# Reading a Helical Minibinder Against an Aldehyde-Activating Protein

The target is an aldehyde-activating protein from Emcibacteraceae.

Target sequence: MTNFTGSCMCGKASYHADTEALFTAHCHCQNCRKSSTTGHGSLILLPADALTVTGDLSRYSWTADSGHKITKHFCGTCGCLVYQENDALPEGRGIAVNLLDDPEVFAAQMVVYSSRALSWDQPATGIPAFPEMPPIPGA

Starting binder sequence: MTVEEMIEMILKVMEENPDGDKETIAKILKELLVEEVKKEGPSSAEKKLMYRRMKFLVAFLIGVNDFLSDLEDLLQ

Backbone model:
């Protein structure tokens, strides 16, 4: 059981959970780069029923290369990404790790879309890496 | 079984089955997971967490959303 608490830059949005994380990852896809405003995004996937989010959030949705709808939820005042939903994972929520009150609770267990990494933000080493997602048959 | 071990299992199955489609890979993973759950040691709560984590990993990494549909009674 791990305590996950965090808040946005202005303090108006926050999250809280006491749970075991489902998994953690770094993602180098373009949309994760845009959402995080650097060369990768980082997430902790939590059970949806364990996550409490407080505050008025704005949202934006898109269709990922996988065909699944991704929705990001962010503070409408300061713009901080708070969490994401993926309709492939309807019972999961990916919290934004950079909002954690104790950021050292995060450790990535894998890297996804590692083949899309930019030269100035190389994928983390020493953990499993998936070049693309989902894997392409015959690749 | 840790999340790290589950991720390595998924990688190994994918590497061993380069021509396999996602349904074939998911079937192999299901068989391996059932064998892990049959081992003595894990509590009912630990088994439930193992199933839940593998379900989410398979959906996220492979795109198979019905991975545990025939085993959902075990998640109750």
């Amino acid at each position: 059981m791990t305590n996950f608490t965090g808040s946005c830059m202005c303090g108006k949005a926050s999250y809280h959970a006491d749970t075991e994380a489902l998994f953690t990852a770094h993602c180098h896809c373009q949309n994760c780069r845009k959402s995080s405003t650097t060369g990768h995004g980082s997430l902790i996937l939590l059970p949806a029923d364990a996550l409490t989010v407080t505050g008025d959030l704005s949202r934006y949705s898109w269709t990922a290369d996988s065909g699944h709808k991704i929705t990001k939820h962010f503070c409408g005042t300061c713009g901080c990404l708070v969490y994401q939903e993926n309709d492939a994972l309807p019972e999961g929520r990916g919290i934004a790790v950079n909002l954690l009150d104790d950021p050292e609770v995060f450790a990535a267990q894998m890297v996804v879309y590692s083949s899309r990494a930019l030269s100035w933000d190389q994928p983390a080493t020493g953990i499993p890496a998936f070049p693309e997602m989902p894997p392409i048959p015959g690749a | 079984m840790t999340v790290e071990e589950m991720i390595e299992m998924i990688l190994k199955v994918m590497e061993e089955n380069p021509d396999g489609d996602k349904e074939t890979i998911a079937k192999i993973l299901k068989e391996l997971l059932v064998e892990e759950v049959k081992k003595e040691g894990p509590s009912s709560a630990e088994k439930k967490l193992m199933y839940r984590r593998m379900k989410f990993l398979v959906a996220f990494l492979i795109g198979v959303n019905d991975f545990l549909s025939d085993l959902e009674d075990l998640l109750q």

Everything below, structures and outcomes alike, is computed; nothing here has been measured in an assay.

## The middle of helix 3

What happens when L61N puts a polar amide in the middle of the binder's helix 3? In the parent sequence, Leu61 packs against the target's Met110, Phe130 and Met133, an oily group of side chains. The modelled interface deteriorates plainly, so the parent sequence stays as it is. Asn61 still reaches Met110 and Phe130 but loses Met133, and the binder's Phe60 loses Met133 too. A likely reason is that a polar side chain is a poor match for such hydrophobic surroundings.

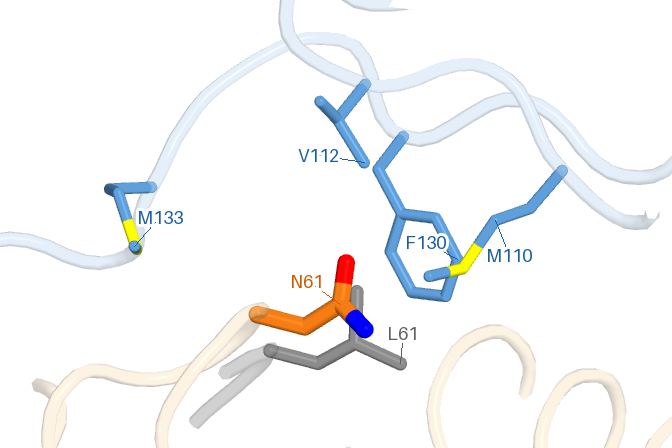
Close-up of L61N with the target's Met110, Val112, Phe130 and Met133; the old side chain is gray, the new one orange and the target's residues blue. In every panel, a dashed line is a polar contact in that particular model; the description keeps to bonds found in a majority of the models.

Does the neighboring Phe60 need its full size, or will F60V do? Phe60 is an aromatic residue on helix 3 that lies against Phe23, Leu89, Met110, Val112 and Met133 of the target. The mutation is predicted to be harmless, with no real change either way, and it is not carried forward. Val60 keeps only Phe23 and Leu89. Perhaps those two hydrophobic contacts are enough, though the contact list alone would suggest a larger effect.

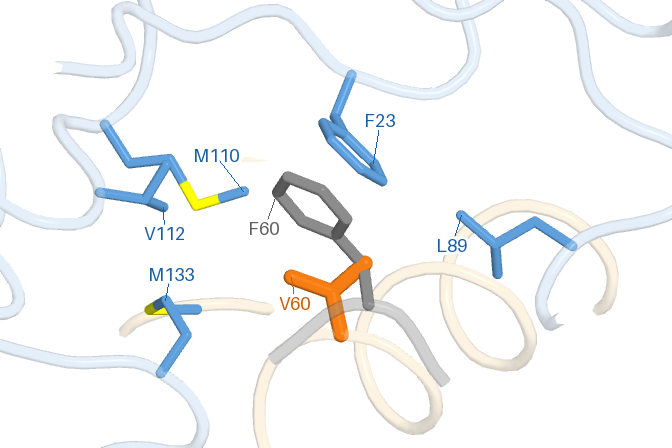
Close-up of F60V with the target's Phe23, Leu89, Met110, Val112 and Met133.

Can helix 3 take three mutations at once, R53I/A59M/L61I? Before the change, Arg53 forms a salt bridge with the target's Glu20, hydrogen-bonds through its side chain to the backbone of Ala21 and packs on Leu22. Ala59 only grazes Ala88 and Leu89, while Leu61 sits on Met110, Phe130 and Met133. The triple mutant is a much poorer predicted binder, and the parent sequence is kept. The model finds no trustworthy placement, so there are no new contacts to read. Isoleucine cannot replace arginine's salt bridge or hydrogen bond, which may contribute, but the three mutations cannot be separated.

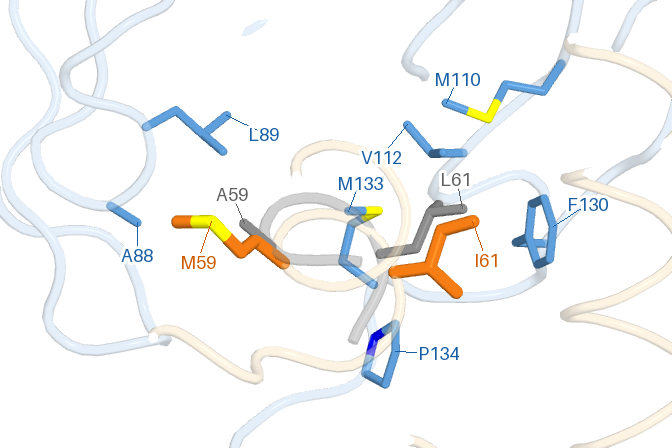
Close-up of L61I and A59M with the target's Ala88, Leu89, Met110, Val112, Phe130, Met133 and Pro134.

What if position 61 stays hydrophobic but becomes longer and more flexible, as in L61M? Leu61 starts from its usual place against Met110, Phe130 and Met133. Predicted binding is neither stronger nor weaker, and leucine remains in the parent sequence. Met61 now packs on the target's Pro134 instead. Nearby, Met14 and Ile25 of the binder pick up Pro137, and Lys22 forms a backbone-to-backbone hydrogen bond with it, while Ile7 loses Phe130. Keeping a hydrophobic side chain here probably helps the interface absorb the rearrangement.

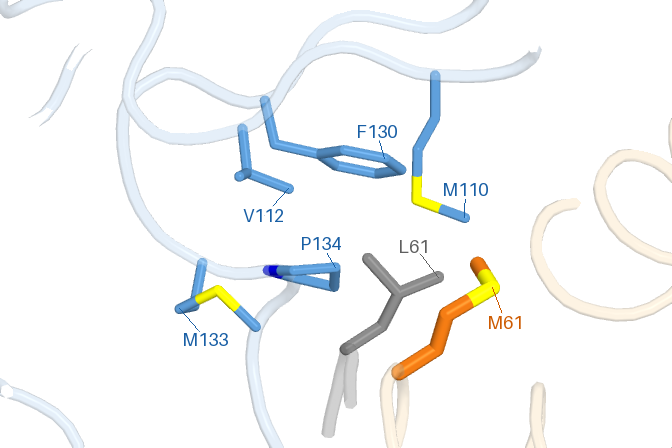
Close-up of L61M with the target's Met110, Val112, Phe130, Met133 and Pro134.

How does the design respond to E4I/D21E/L61Q, which touches helix 1, a loop and helix 3 together? Glu4 hydrogen-bonds to the target's Gln109 and packs on it, Asp21 has no steady contact, and Leu61 rests on Met110, Phe130 and Met133. The combination is predicted to be strongly harmful and is dropped. No reliable pose emerges, so the new contacts are unknown. One plausible reason is a mismatch of polarity: isoleucine cannot hydrogen-bond to Gln109 through its side chain, and glutamine brings an amide to an oily site. The blame cannot be divided between them.

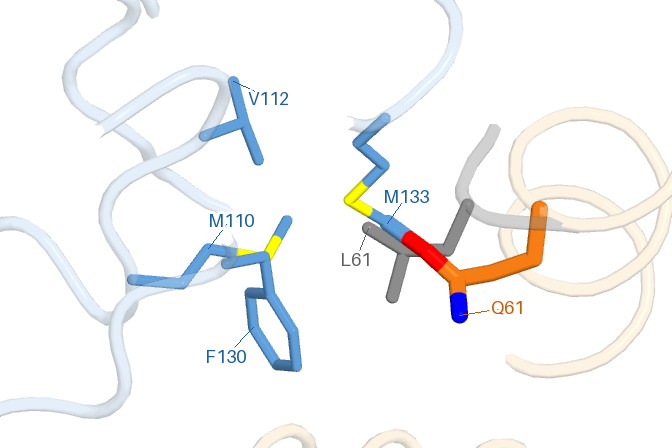
Close-up of L61Q with the target's Met110, Val112, Phe130 and Met133.

Can R53K/L57V/L61A preserve the character of helix 3 with smaller or similar side chains? Arg53 holds Glu20, the Ala21 backbone and Leu22; Leu57 packs on Phe23; Leu61 covers Met110, Phe130 and Met133. The modelled interface deteriorates badly, and none of the three mutations is kept. Lys53 retains the salt bridge to Glu20 and the packing on Leu22 but loses the hydrogen bond to Ala21. Val57 still meets Phe23, whereas Ala61 reaches only Phe130. The whole pose shifts, and the binder's Val3 and Leu49 lose their contacts with Phe23 and Glu20. Smaller side chains at 57 and 61 may fill the interface less well, although the step does not isolate either one.

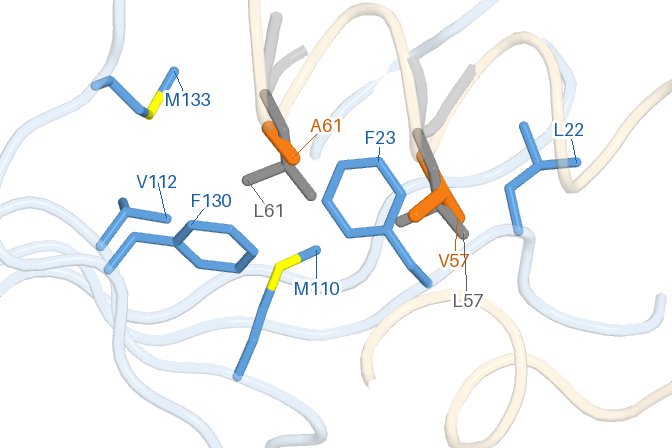
Close-up of L61A and L57V with the target's Leu22, Phe23, Met110, Val112, Phe130 and Met133.

## Helix 3 and the loop after it

What does L49Q/R53K/F56D do to the first half of helix 3? Leu49 packs on the target's Glu20, Arg53 makes its salt bridge and hydrogen bond beside it, and Phe56 spreads over Leu22, Phe23, Leu45, Leu89, Glu91 and Gly92. The result is a far poorer predicted binder, so the parent sequence is unchanged. The model cannot settle the binder in place. Aspartate puts a negative charge where an aromatic ring met mostly hydrophobic residues, a likely problem, but the other two mutations may share in the loss.

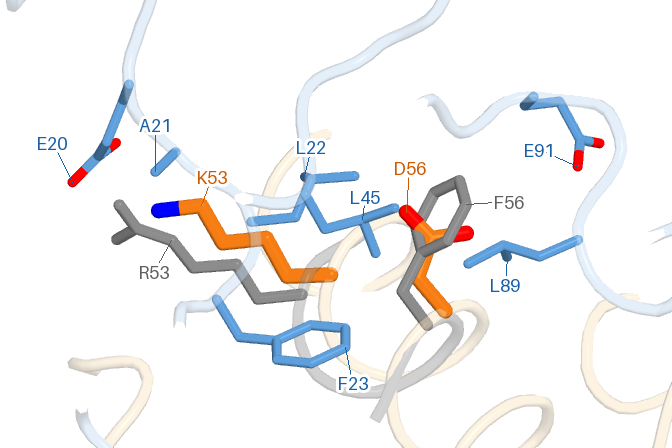
Close-up of F56D and R53K with the target's Glu20, Ala21, Leu22, Phe23, Leu45, Leu89 and Glu91.

Could a different ring serve at position 56, as in E23D/F56H/L71V? Phe56 again starts on Leu22, Phe23, Leu45, Leu89, Glu91 and Gly92, while Glu23 on helix 2 and Leu71 in a loop have no steady contact with the target. The modelled interface improves, and all three mutations enter the parent sequence. His56 keeps Leu22, Phe23, Leu45 and Leu89 but gives up Glu91 and Gly92; Asp23 and Val71 still touch nothing steadily. Histidine remains aromatic, which may explain why the main packing survives. The contacts do not explain the gain itself, and the three mutations are not tested apart.

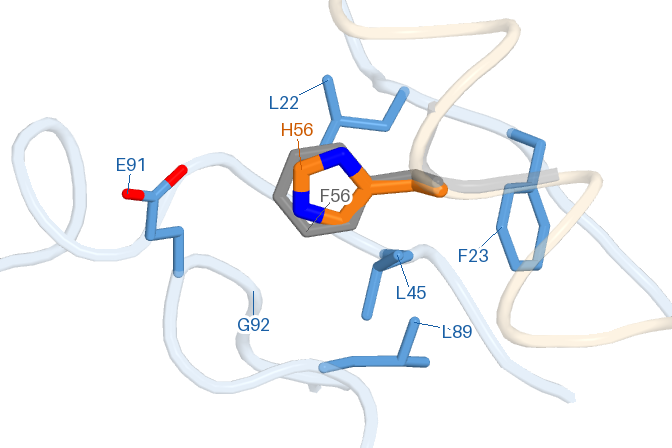
Close-up of F56H with the target's Leu22, Phe23, Leu45, Leu89, Glu91 and Gly92.

What follows from E8R/L61E/I62L, which changes charge on helix 1 and both charge and shape on helix 3? Glu8 makes only slight contact with the target's Pro128, and Ile62 with Pro134; Leu61 has its full set of Met110, Phe130 and Met133. Predicted binding is plainly weaker, and the parent sequence stands. Arg8 and Leu62 now pack properly on Pro128 and Pro134, but Glu61 keeps only Phe130, and the binder's Val3 and Glu4 no longer pack on Gln109. A charged side chain at 61 probably suits this hydrophobic site poorly, though the mutations were made together.

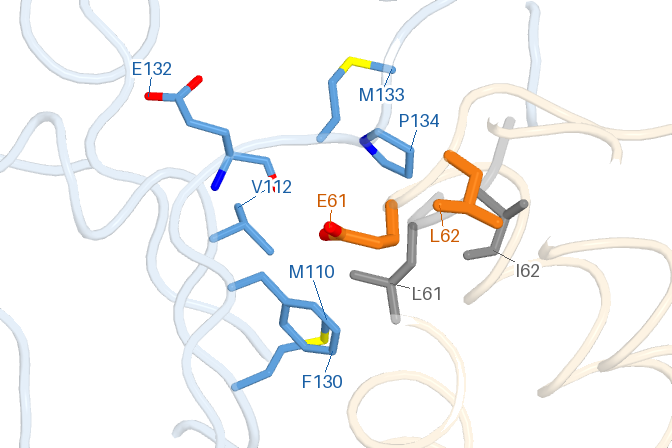
Close-up of L61E and I62L with the target's Met110, Val112, Phe130, Glu132, Met133 and Pro134.

Is the long, charged side chain at position 52 needed, or can R52A replace it? Arg52, on helix 3, packs on the target's Pro47 and forms a salt bridge with Asp49. The alanine version is a better predicted binder, and R52A joins the parent sequence. Ala52 merely grazes Leu22, while the binder's Ile62 gains packing on Ile136. This is a single mutation, so the predicted gain belongs to it. The salt bridge is evidently not essential in the model, but the contacts do not show why losing it should help.

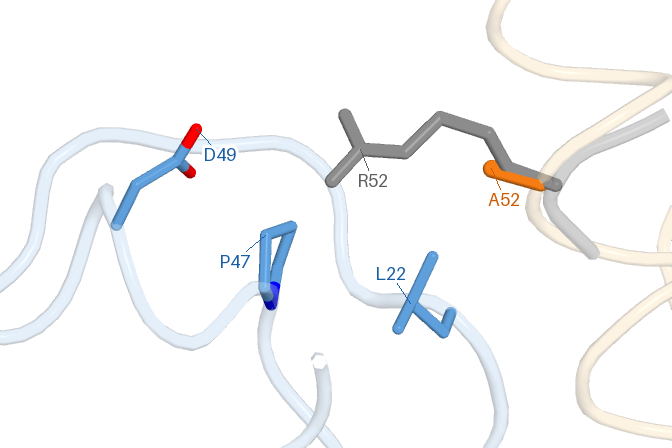
Close-up of R52A with the target's Leu22, Pro47 and Asp49.

Does N65K gain anything by extending a longer side chain from the loop after helix 3? Asn65 only brushes the target's Ala88. Predicted binding stays level, and asparagine is retained. Lys65 does pack on Ala88, but alanine is small and offers little surface, which may be why the added contact makes no visible difference.

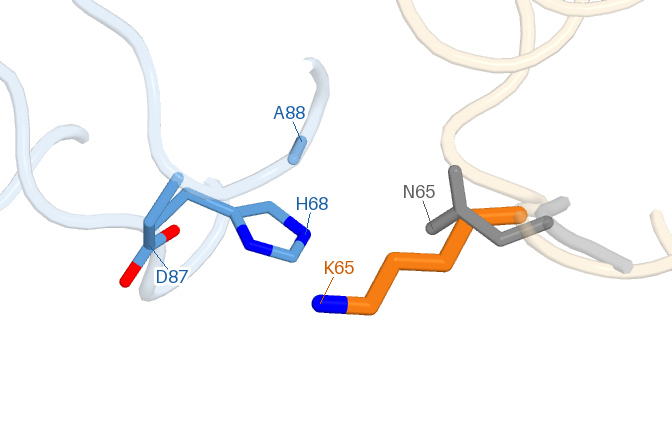
Close-up of N65K with the target's His68, Asp87 and Ala88.

## Helix 1 and its partners

Can helix 1 exchange an oily contact for a polar one, as in L11Q/K22P/L33F? Leu11 packs on the target's Pro128 and Phe130, Lys22 lightly touches Ile136, and Leu33 has no steady contact. Together the mutations are predicted to be harmless, and they are set aside. The side chain of Gln11 hydrogen-bonds to the backbone of Ala129 and still packs on Phe130; Pro22 packs on Pro137, and Phe33 remains without a contact. The new hydrogen bond may make up for the lost packing on Pro128.

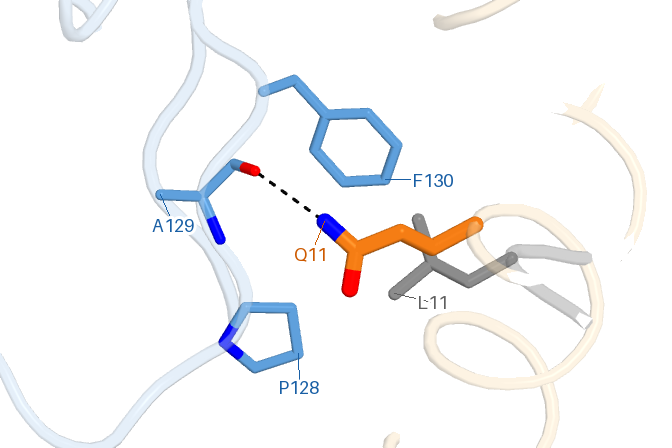
Close-up of L11Q with the target's Pro128, Ala129 and Phe130.

What do larger side chains do in V3Y/E8F/L49I? On helix 1, Val3 packs on the target's Phe23 and Gln109, and Glu8 lightly touches Pro128; on helix 3, Leu49 packs on Glu20. The triple mutant is a much poorer predicted binder, and the parent sequence is untouched. The model gives no dependable pose. The two new aromatic rings are much bulkier than valine and glutamate and may crowd this edge, but no single mutation can be held responsible.

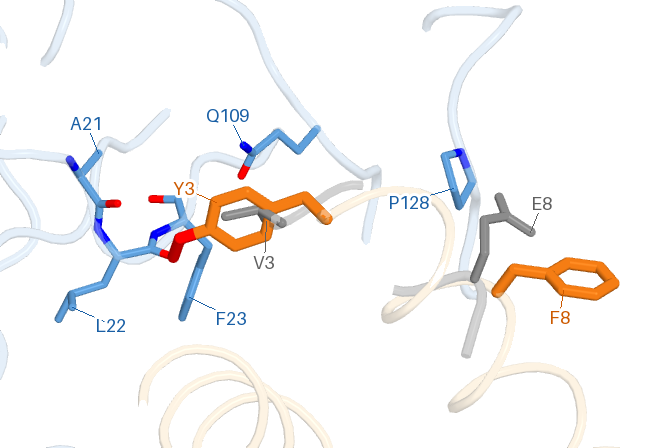
Close-up of V3Y and E8F with the target's Ala21, Leu22, Phe23, Gln109 and Pro128.

Does position 53 need its positive charge? L11Q/K22P/R53Q asks this alongside two mutations on helices 1 and 2. Arg53 has its salt bridge to the target's Glu20, its hydrogen bond to the Ala21 backbone and its packing on Leu22; Leu11 sits on Pro128 and Phe130, and Lys22 grazes Ile136. The modelled interface comes out essentially unchanged, and nothing is carried forward. Gln53 loses the salt bridge but keeps both the hydrogen bond and Leu22, which may be why the change is tolerated. Gln11 again bonds to the Ala129 backbone, and Pro22 packs on Pro137.

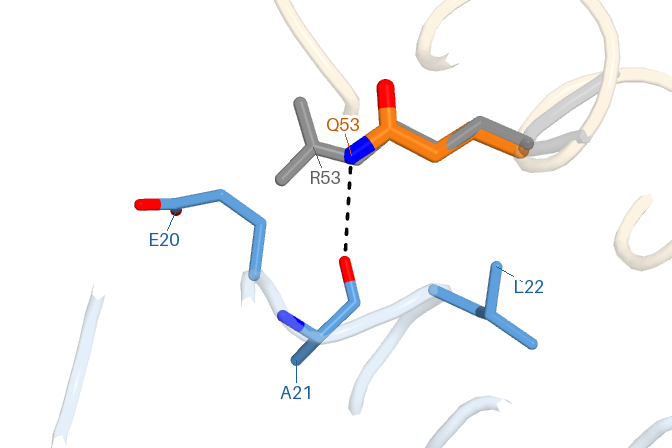
Close-up of R53Q with the target's Glu20, Ala21 and Leu22.

Can a residue away from the interface matter, as L68G tests? Leu68 lies in a loop and has no steady contact with the target. The mutation is predicted to be harmless, and leucine stays. Gly68 touches nothing either, though the binder's Ile62 loses its packing on Ile136. With no direct contact at stake, little change is unsurprising.

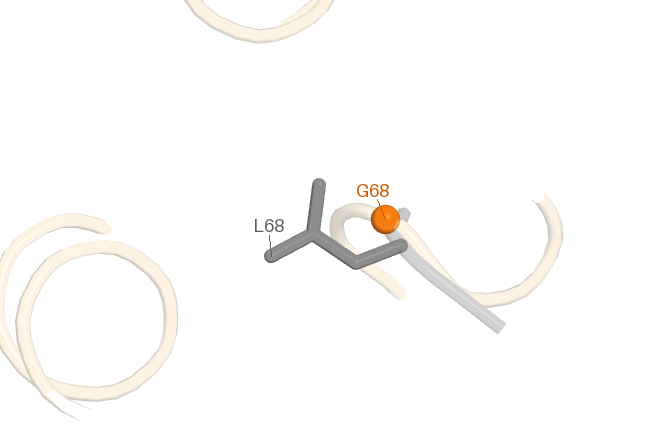
Close-up of L68G, where no target residue is close enough to be drawn.

What if both glutamines are combined with a trimmed residue at the end of helix 3, in L11Q/R53Q/I62V? Leu11 and Arg53 begin with the contacts already described, and Ile62 packs on the target's Ile136. Predicted binding holds about even, and the parent sequence is kept. Gln11 and Gln53 make their side-chain hydrogen bonds to the backbones of Ala129 and Ala21, while Val62 only grazes Ile136. Those two polar contacts may help offset the packing and charge given up.

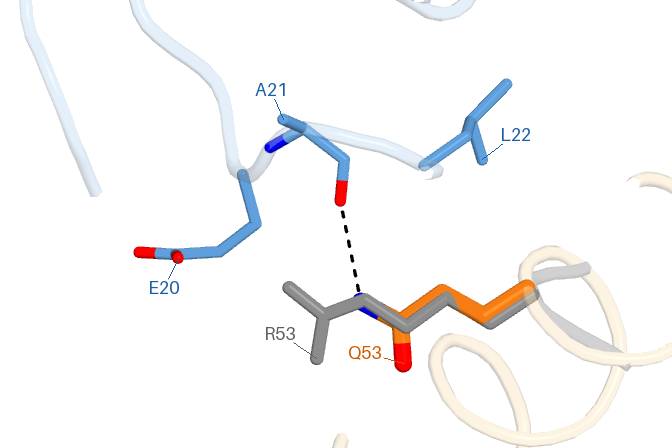
Close-up of R53Q with the target's Glu20, Ala21 and Leu22.

How does V3H/E8V/L61T fare, with small changes of shape and polarity on two helices? Val3 packs on the target's Phe23 and Gln109, Glu8 grazes Pro128, and Leu61 covers Met110, Phe130 and Met133. The set is predicted to be severely harmful and is rejected. His3 makes a side-chain hydrogen bond to the Leu22 backbone and keeps Phe23, but loses Gln109; Val8 still only grazes Pro128, and Thr61 loses Met133. The binder's Glu4 also loses its hydrogen bond and packing with Gln109. Threonine is smaller and more polar than leucine, a likely handicap at 61, but its share is not isolated.

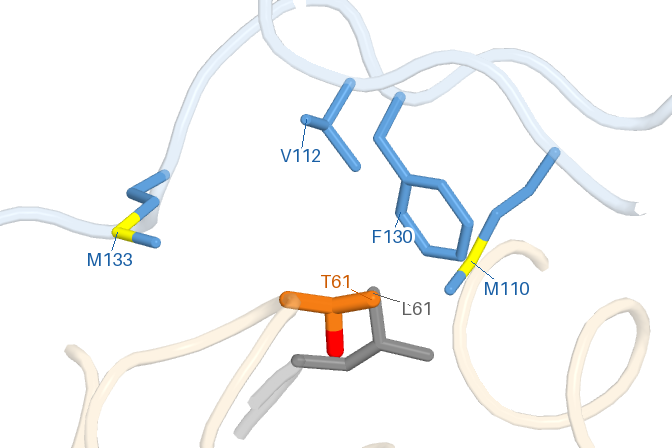
Close-up of L61T with the target's Met110, Val112, Phe130 and Met133.

Is there room for L11S/L57W/I62L? Leu11 packs on the target's Pro128 and Phe130, Leu57 on Phe23, and Ile62 on Ile136. The modelled interface deteriorates sharply, and the parent sequence remains. No confident placement is available to show the new contacts. Tryptophan is much larger than leucine and may not fit at 57, though the other mutations could also contribute.

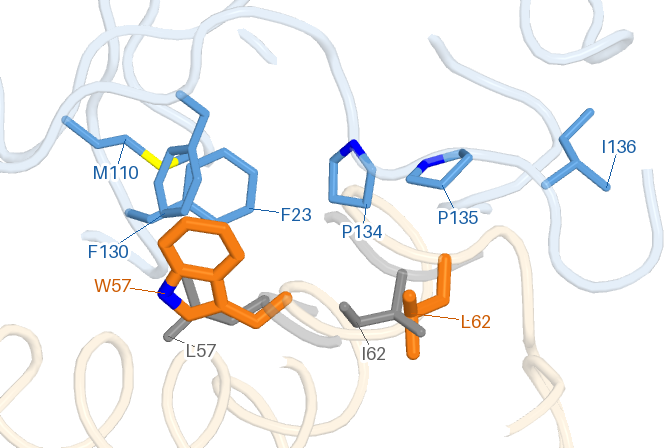
Close-up of L57W and I62L with the target's Phe23, Met110, Phe130, Pro134, Pro135 and Ile136.

The best design overall is therefore the parent sequence that carries E23D/F56H/L71V and R52A. It is a better predicted binder than the starting design.

Final binder sequence: MTVEEMIEMILKVMEENPDGDKDTIAKILKELLVEEVKKEGPSSAEKKLMYARMKHLVAFLIGVNDFLSDVEDLLQ

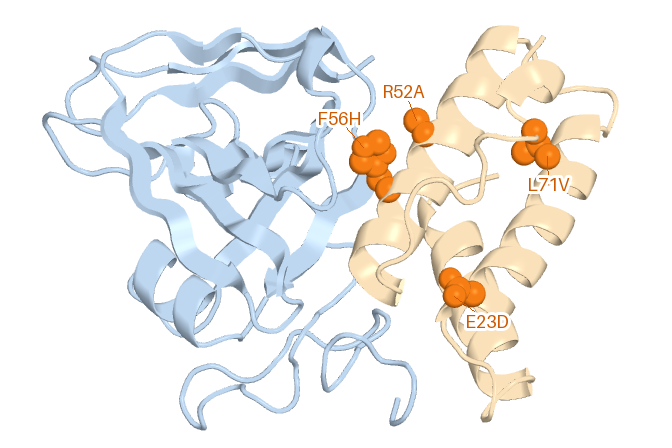
The whole final complex, with the target pale blue, the binder pale orange and the side chains that differ from the start shown as orange spheres.

## What this target wants from a binder

The predictions favor a hydrophobic side chain at position 61, facing Met110, Phe130 and Met133. Leucine and methionine do equally well there, and asparagine alone is harmful. Glutamine, glutamate, threonine, alanine and isoleucine appear only in losing combinations, so the case against each is weaker.

At position 56, an aromatic ring suits Leu22, Phe23, Leu45 and Leu89. Histidine belongs to a winning set and aspartate to a losing one, neither tested alone. Position 53 favors a side chain that reaches the Ala21 backbone: arginine does so, and glutamine is tolerated without the salt bridge to Glu20. Lysine and isoleucine occur only in losing sets.

On helix 1, keep Val3 and Glu4 near Gln109, since the sets that alter them fare badly. Position 11 accepts leucine or glutamine. Leu57 is best left alone on present evidence, while Phe60 can shrink to valine without a predicted penalty. At position 52, alanine is preferred to arginine, a reminder that a visible salt bridge need not improve predicted binding. Above all, avoid placing polar or charged groups against the Met110 and Phe130 surface unless, like Gln11, they find a hydrogen-bonding partner.